User: The target is thiamine diphosphokinase from Clostridium.

Target sequence: MNVAIISGGTPPSEKLLKSYLGKVDFIIAADKGSECLYNYNIVPDVLLGDFDSINRGVLNNVKAQVKEILQFPPEKDYTDTEIAINEAIKRGAREIYLFGALGSRMDHALGNIGLLLTSKKKGVVLKIIDDNNKIYLGENNMTLYGELGENISFHALSDIVKNFNIKGAKYNLEGYNMNLLDPRAICNEFMDTPIEISFDEGELLVLHSID

Starting minibinder: MSDLMTDEDWAAYRGLSRRQQREFFILLGIYVGWARARGFREAYSRASLRRQIKRVLEMLARAQ

The predicted pose of the binder on its target:
Amino acid sequence: MNVAIISGGTPPSEKLLKSYLGKVDFIIAADKGSECLYNYNIVPDVLLGDFDSINRGVLNNVKAQVKEILQFPPEKDYTDTEIAINEAIKRGAREIYLFGALGSRMDHALGNIGLLLTSKKKGVVLKIIDDNNKIYLGENNMTLYGELGENISFHALSDIVKNFNIKGAKYNLEGYNMNLLDPRAICNEFMDTPIEISFDEGELLVLHSID
Amino acid sequence: MSDLMTDEDWAAYRGLSRRQQREFFILLGIYVGWARARGFREAYSRASLRRQIKRVLEMLARAQ
Repeated sequence: MNVAIISGGTPPSEKLLKSYLGKVDFIIAADKGSECLYNYNIVPDVLLGDFDSINRGVLNNVKAQVKEILQFPPEKDYTDTEIAINEAIKRGAREIYLFGALGSRMDHALGNIGLLLTSKKKGVVLKIIDDNNKIYLGENNMTLYGELGENISFHALSDIVKNFNIKGAKYNLEGYNMNLLDPRAICNEFMDTPIEISFDEGELLVLHSID
Repeated sequence: MSDLMTDEDWAAYRGLSRRQQREFFILLGIYVGWARARGFREAYSRASLRRQIKRVLEMLARAQ
């Protein structure tokens, strides 16, 4: 089951979100993330949160349309995003598209990138998406697709990524051992072919970006 | 978390390109995500984060 989660950070554009809806089976709106869905005339399957940051008028209209509402007190150990991911997993999510999880705030980025790893431990593929970025964990022997000139970066999300190889990119690699926060940040670019990656060990973060 | 950045850190950040400013937050998120996933509480203490902020700003500035 493929789940879209819209959290309360920078909302996805209508065009971006609708480009994913064709492959999404279930939509969870977290708190303020419901506002953009309301503006796009999209009814989520679940609305969840403490509802302390959402516009009161929007909340009332969304509540009238949504079949399932999960309201909880503001005092909790987990963010609304974490709760939404756990709820998706409970409902049988195998892949989650997470929108509204990045922004200009350090707090949003710092809180949400680690969710890639925690979701993987539960057997769930998480992708963090906004209009300029797509972030996910790479797998060994993976083919990556992007437009000519699209930026792509690779980062270790573990102590080390061993024997990292890149083929078909602007800058290819053979047998590179990449450390956490490697000072030679791998900033790469799609050519007119897909990129093929491989590695023997570690967790690899893949970042697609457009300026 | 912005309270971890000094005026000097903000000045360095503003000197980065828009792409590098975005990468700054991603790189810190990678560090925190890695540390939290491993249970390394001291690795994402305020002191450790301040050190990583300076390291990442220096790394991005050299890449220009």

All structures and binding effects here are computed predictions, with no experimental measurement behind them.

Does F25M/I30L confer improved recognition of the target?

Advisor: No, predicted recognition worsens sharply. In the starting binder's second helix, Phe25 rests against target Met106, and Ile30 against target His155, Leu157 and Leu205. The candidate has no reliably modelled placement, so contacts cannot say which mutation is responsible. The starting design remains the incumbent.

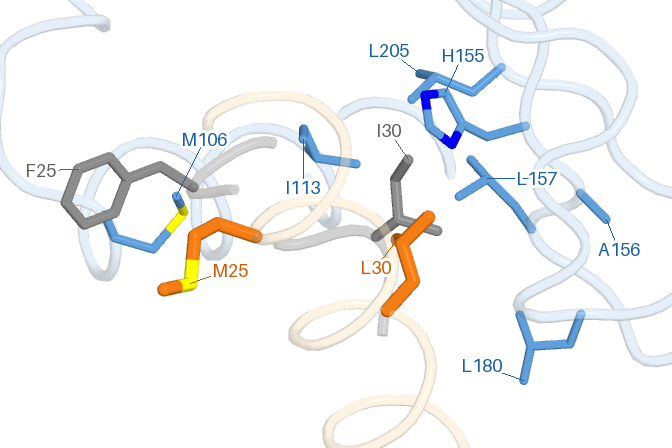
F25M/I30L near target Met106, His155, Leu157 and Leu205, with old side chains gray, new ones orange and target residues blue. The close-ups each come from a single predicted structure, whose polar contacts are dashed; the discussion ignores those that don't recur across predictions.

User: Suppose I30A were present. Would this become a poorer binder?

Advisor: No, it is predicted to be a far better one. Where Ile30 presses on target His155, Leu157 and Leu205, alanine only grazes target Ile113, Ala156, Leu157 and Leu180. Binder Arg19 gains salt bridges to target Glu189 and Asp211, and binder Arg22 reaches target Leu207. A small side chain here plausibly lets the whole helix settle better. This candidate becomes the incumbent.

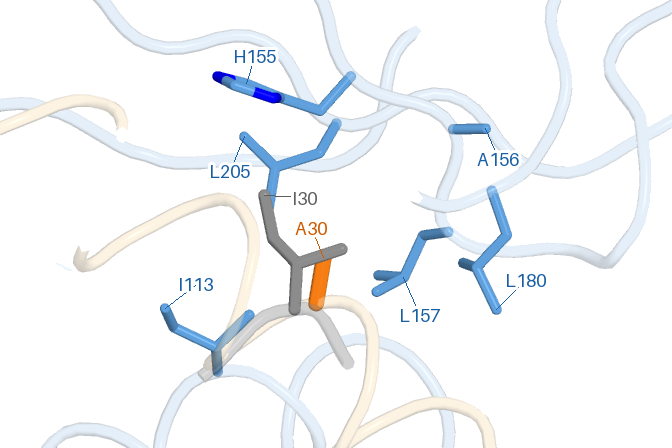
I30A among target Ile113, His155, Ala156, Leu157, Leu180 and Leu205.

User: Could R19Q/L27M boost affinity for the target?

Advisor: Yes, it is expected to boost binding. Binder Gln19 gives up arginine's salt bridges and its hydrogen bond to target Asn151, but stays against that residue and hydrogen-bonds to target Ser209. Binder Met27 keeps leucine's contacts with target His155 and Leu181, while binder Arg38 gains a salt bridge to target Asp159. Neither mutation can be credited alone, and both join I30A in the incumbent.

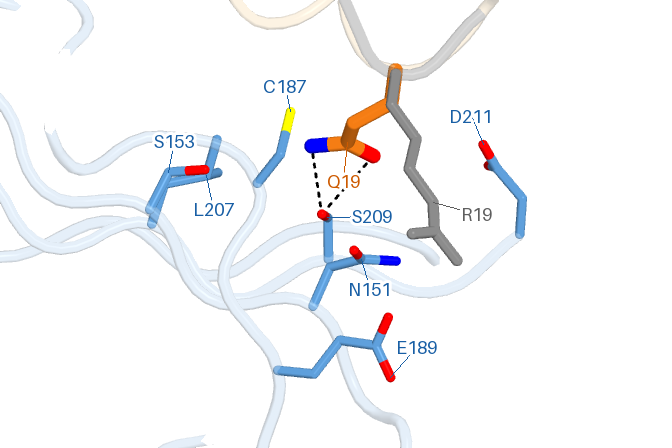
R19Q beside target Asn151, Glu189, Ser209 and Asp211.

User: Can you tell me whether G29M improves or worsens binding?

Advisor: It greatly worsens predicted binding. Gly29, in the binder's second helix, skims target Leu110, Ile113 and Gly114. Methionine lies against target Ala109, Leu110 and Ile113, but binder Gln19 and Trp34 lose their hydrogen bonds to target Ser209 and Asp159, and binder Ile26 leaves target Leu205. The added bulk probably props the helix out of position.

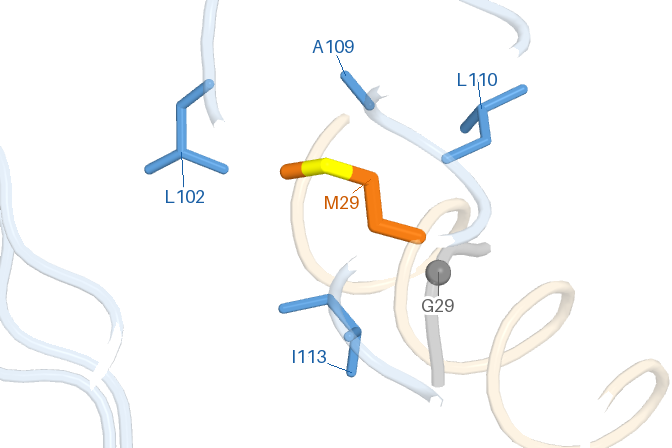
G29M facing target Ala109, Leu110 and Ile113.

User: Does F25I/V32L improve recognition of the target?

Advisor: No, modelled recognition is essentially unaffected. Binder residue 25 shifts from target Met106 to Leu110, which binder Leu32 touches more lightly than valine does. Binder Ser2 gains hydrogen bonding to target Asp107, and binder Trp10 meets target Met106, perhaps compensating. The incumbent stays.

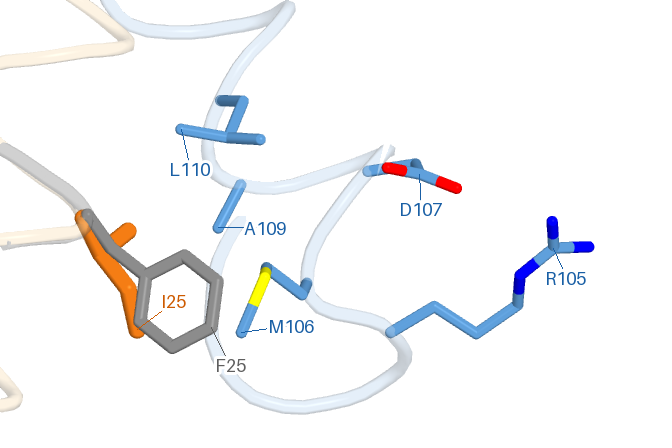
F25I near target Met106, Asp107 and Leu110.

User: Suppose the binder carried M1F/Q19N/Y31V. Would it bind more poorly?

Advisor: Yes, much more poorly, by prediction. At the binder's N-terminus, Phe1 adds target Met106 to methionine's Leu110 contact. The shorter binder Asn19 loses the hydrogen bond to target Ser209, and binder Val31 keeps target Leu181 but lacks tyrosine's reach to Leu180. Binder Trp34 and Arg38 also let go of target Asp159. These losses may outweigh the new hydrophobic contacts.

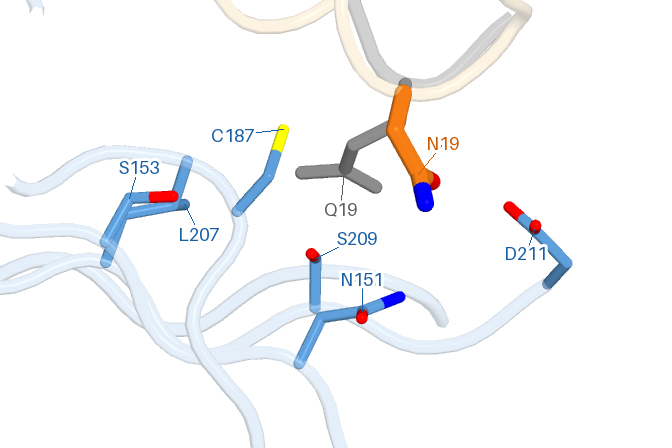
Q19N beside target Asn151, Ser209 and Asp211.

User: Could F25I/M27H/L28F strengthen binding?

Advisor: No, it is expected to weaken binding greatly. Binder Ile25 retains target Met106, binder His27 adds hydrogen bonds to target His155 and the Leu181 backbone, and binder residue 28 goes from brushing target Leu110 to lying on Leu181. However, binder Arg22 comes off target Leu207 and Ser209, and binder Glu23 loses its hydrogen bond to target Ser153. Since F25I is tolerated alongside V32L, the other mutations are likelier causes.

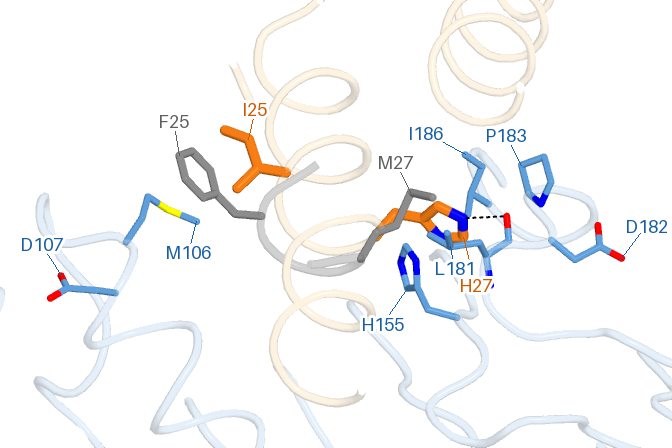
M27H and F25I with target Met106, His155, Leu181 and Pro183.

User: Does E23H/G29L/R55S improve or worsen binding?

Advisor: It worsens computed binding severely, leaving no dependable pose. In the incumbent, Glu23 hydrogen-bonds to target Ser153 and His155, Gly29 lies close to target Leu110, and Arg55 of the third helix grazes target Leu181. Crowding by leucine would fit the G29M result, but the mutations' effects are not separated here.

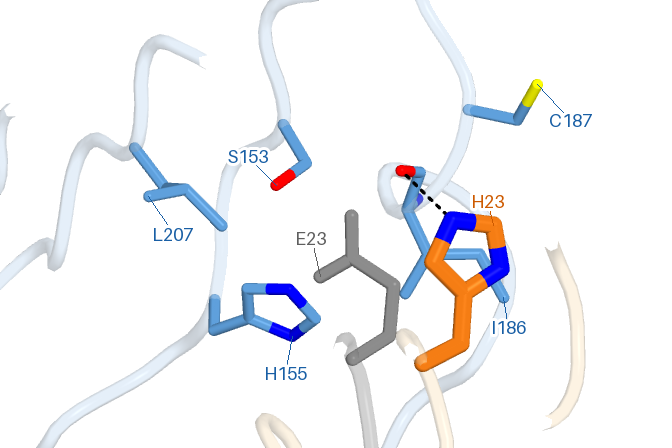
E23H near target Ser153, His155 and Ile186.

User: Does E23L/F25M/L28R confer better recognition?

Advisor: No, predicted recognition is far worse, and the candidate's placement is too uncertain to read. Leucine cannot make binder Glu23's hydrogen bonds, methionine replaces binder Phe25's ring on target Met106, and arginine puts a charge where binder Leu28 brushes target Leu110. Any of these could contribute.

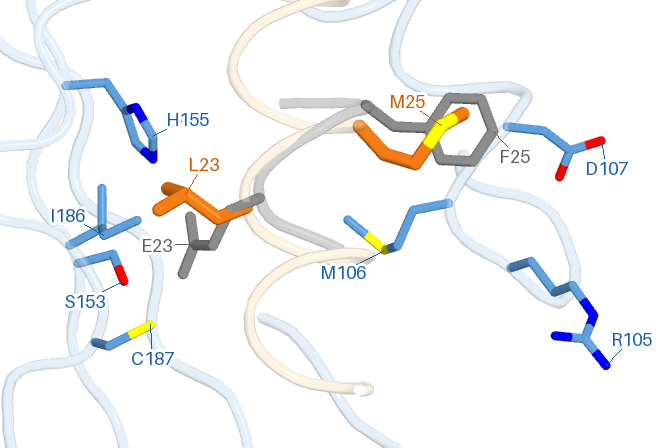
E23L and F25M laid onto the incumbent's pose, near target Met106, Ser153 and His155.

User: Suppose G29Q/V32I/G33A were present. Would the binder be poorer?

Advisor: Yes, it is modelled as far poorer. Binder Gln29 presses on target Leu110 and Ile113, and binder Ala33 on target Ile113, whereas the glycines only skim that target helix. Binder Ile32 has less contact with target Leu110 than valine does. As with G29M, binder Ile26 loses target Leu205, again suggesting too little room on this face.

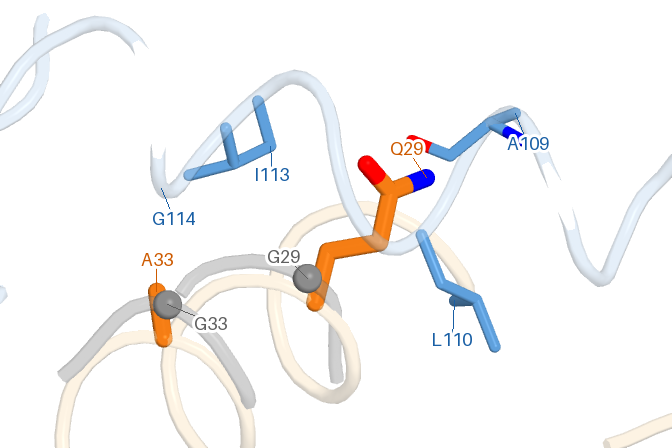
G29Q and G33A opposite target Leu110, Ile113 and Gly114.

User: Could Q19R/E23D/F40D boost affinity?

Advisor: No, predicted affinity falls steeply. Binder Arg19 trades glutamine's hydrogen bond to target Ser209 for one to Asn151 and a salt bridge to Asp211. Binder Asp23 still meets target Ile186 but loses the hydrogen bonds to Ser153 and His155, a possible source of the decline. Binder loop residue 40 has no lasting target contact in either form.

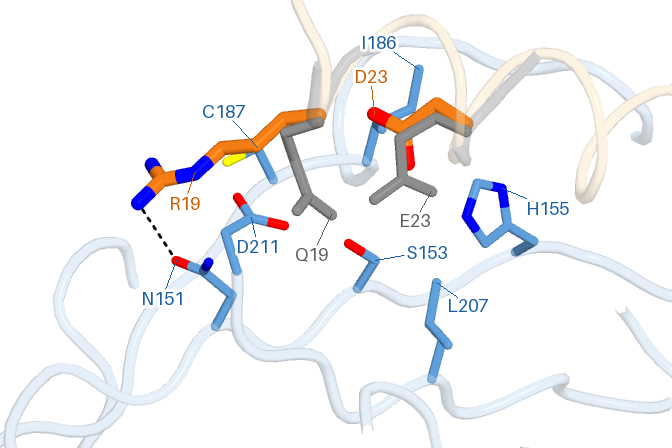
Q19R and E23D with target Asn151, Ser153, His155 and Asp211.

User: Can you tell me whether F25V helps or hurts binding?

Advisor: Neither; the prediction looks neutral. Valine keeps phenylalanine's contact with target Met106, which binder Trp10 now also touches, and binder Ser2 gains a backbone hydrogen bond to target Asp107. An aromatic ring seems unnecessary here, though the incumbent keeps Phe25.

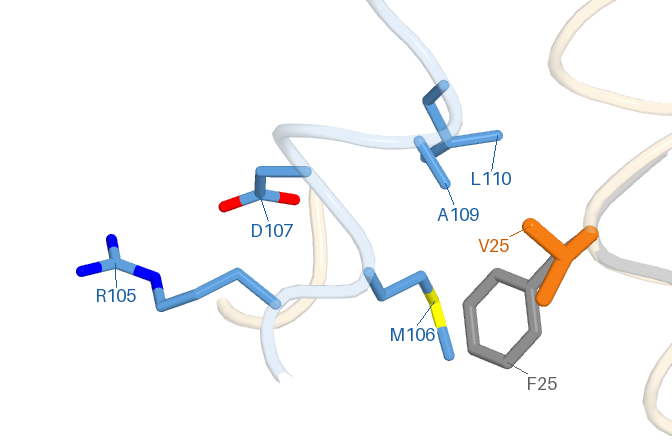
F25V beside target Met106, Asp107 and Leu110.

User: Does T6S confer improved recognition?

Advisor: No, computed recognition is about the same. Neither threonine nor serine makes consistent target contact from this binder loop, so the lost methyl group presumably matters little. The incumbent is unchanged.

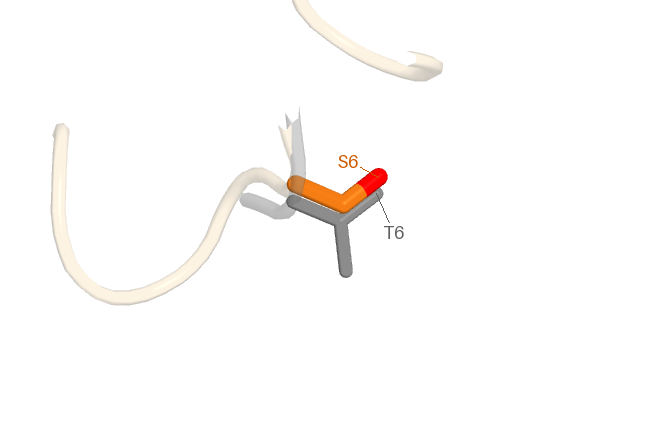
T6S, with no target residue near enough to draw.

User: Suppose Q20L/Y44L/Q64N were introduced. Would binding be poorer?

Advisor: No, it is predicted to be better. In the binder's second helix, Leu20 lightly touches target Ile186 and Cys187, where glutamine makes no stable contact. Binder Gln19 switches its hydrogen bond from target Ser209 to Asn151. Binder loop residues 44 and 64 have no persistent target contact before or after. Leucine may suit its nonpolar neighbors, but these small changes do not clearly explain the gain. All three mutations enter the incumbent.

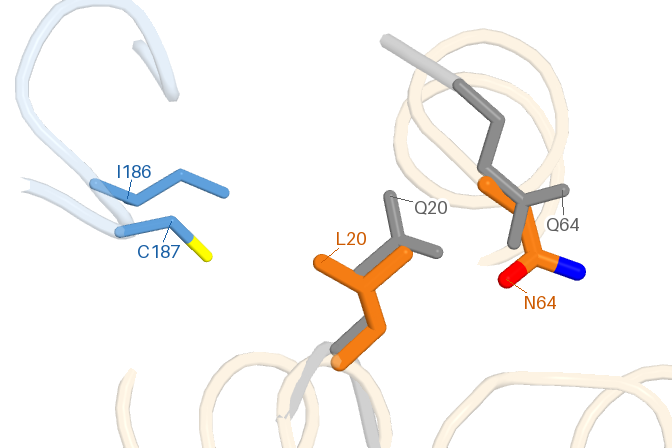
Q20L and Q64N, with target Ile186 and Cys187.

User: Could R22E/E23D/F25P tighten binding?

Advisor: No, it is expected to reduce binding drastically. Binder Arg22 hydrogen-bonds to target Asn133 and Ser209 and pairs with Asp211; glutamate reverses the charge and pairs with target Arg105 instead. Binder Asp23 keeps the hydrogen bonds to target Ser153 and His155 this time, so aspartate can reach them. Binder Pro25 still meets target Met106, but proline tends to distort helices, and neighboring binder Ile26 loses target His155.

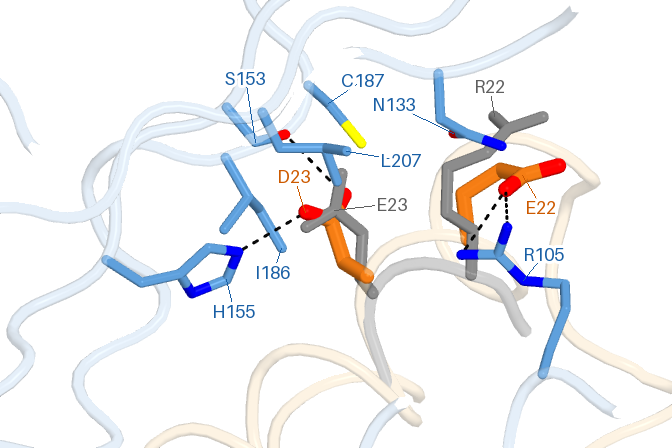
R22E and E23D among target Arg105, Asn133, Ser153 and His155.

User: Can you tell me whether E23V improves or worsens binding?

Advisor: It worsens predicted binding. Valine preserves the contact with target Ile186 but cannot hydrogen-bond to target Ser153 and His155. Binder Arg22 also loses its hydrogen bond to target Ser209. As a lone mutation, this is the clearest sign that glutamate's polar contacts matter.

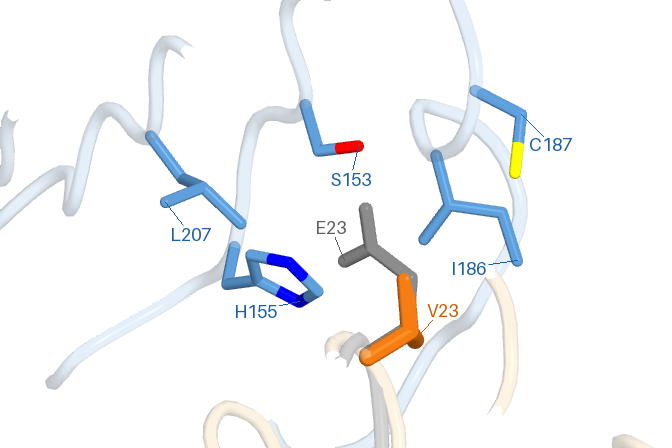
E23V near target Ser153, His155 and Ile186.

User: Does R18Y/Q19T/A30W improve recognition?

Advisor: No, modelled recognition is much worse, with no trustworthy bound arrangement. In the incumbent, Arg18 grazes target Asp211, Gln19 hydrogen-bonds to target Asn151, and Ala30 sits lightly by target Ala156 and Leu157. Tryptophan is probably too large where alanine already outperforms isoleucine, though the other mutations may contribute.

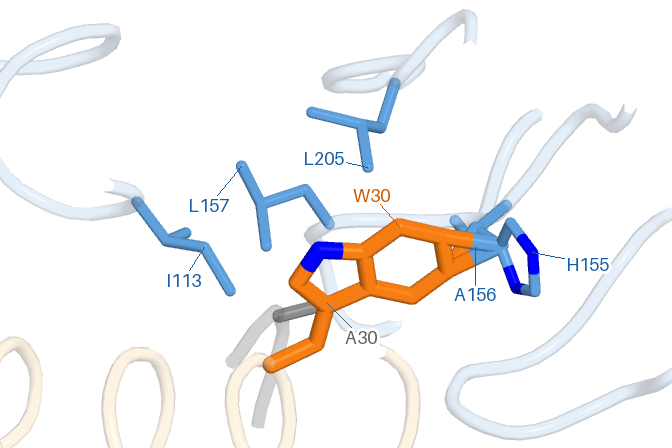
A30W among target Ile113, His155, Ala156, Leu157 and Leu205.

User: Suppose W34R were present. Would this become a poorer binder?

Advisor: No, it is predicted to be about as good as before. Like binder Trp34, arginine lies along target Ser158 and Leu180, and it replaces the hydrogen bond to target Asp159 with a salt bridge. Both offer a sizeable surface and a hydrogen-bond donor, which may explain the tie. The incumbent keeps Trp34.

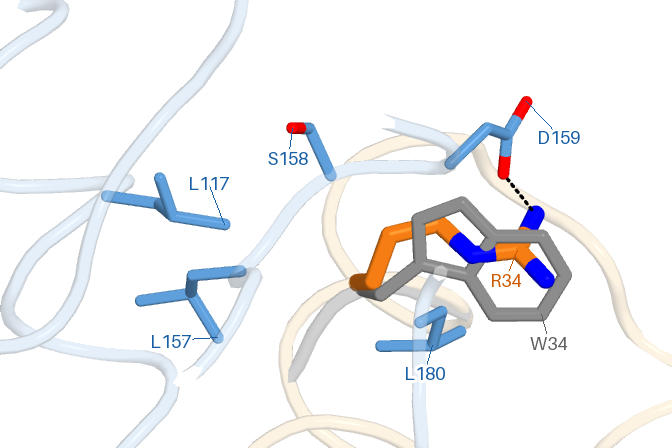
W34R beside target Leu157, Ser158, Asp159 and Leu180.

User: Which design is best overall?

Advisor: The incumbent carrying R19Q/Q20L/L27M/I30A/Y44L/Q64N, which has a confidently modelled interface and is predicted to bind far better than the start.

Final sequence: MSDLMTDEDWAAYRGLSRQLQREFFIMLGAYVGWARARGFREALSRASLRRQIKRVLEMLARAN

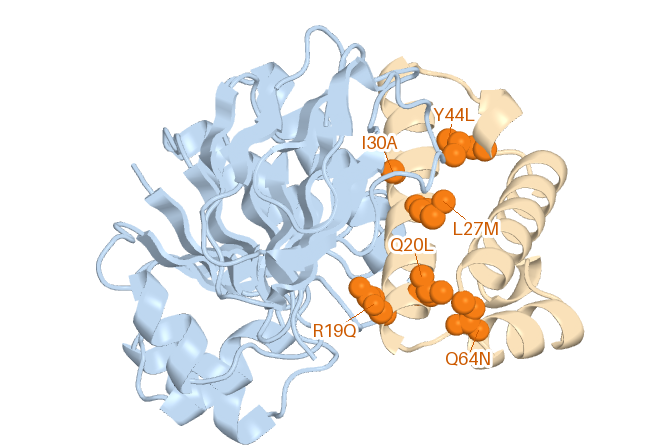
The final complex, with the target pale blue, the binder pale orange and side chains that differ from the start as orange spheres.

User: What does this target want from a binder?

Advisor: The predictions favor an interface carried by the binder's second helix, with small residues at its center: Gly29 toward target Leu110 and Ile113, and Ala30 toward target Ala156 and Leu157. Around them, hydrophobic binder residues Ile26, Met27 and Tyr31 cover target His155, Leu205 and Leu181, while binder position 25 accepts phenylalanine or valine against target Met106.

They also favor polar anchors on either side. At one end, binder Gln19 meets target Asn151, binder Arg22 pairs with target Asp211, and binder Glu23 hydrogen-bonds to target Ser153 and His155. At the other, binder Arg38 and tryptophan or arginine at binder position 34 engage target Asp159.

The predictions argue against bulk at binder positions 29 and 30 and a nonpolar residue at 23. An acid at 22 and proline at 25 also look risky, although they appear only in combination.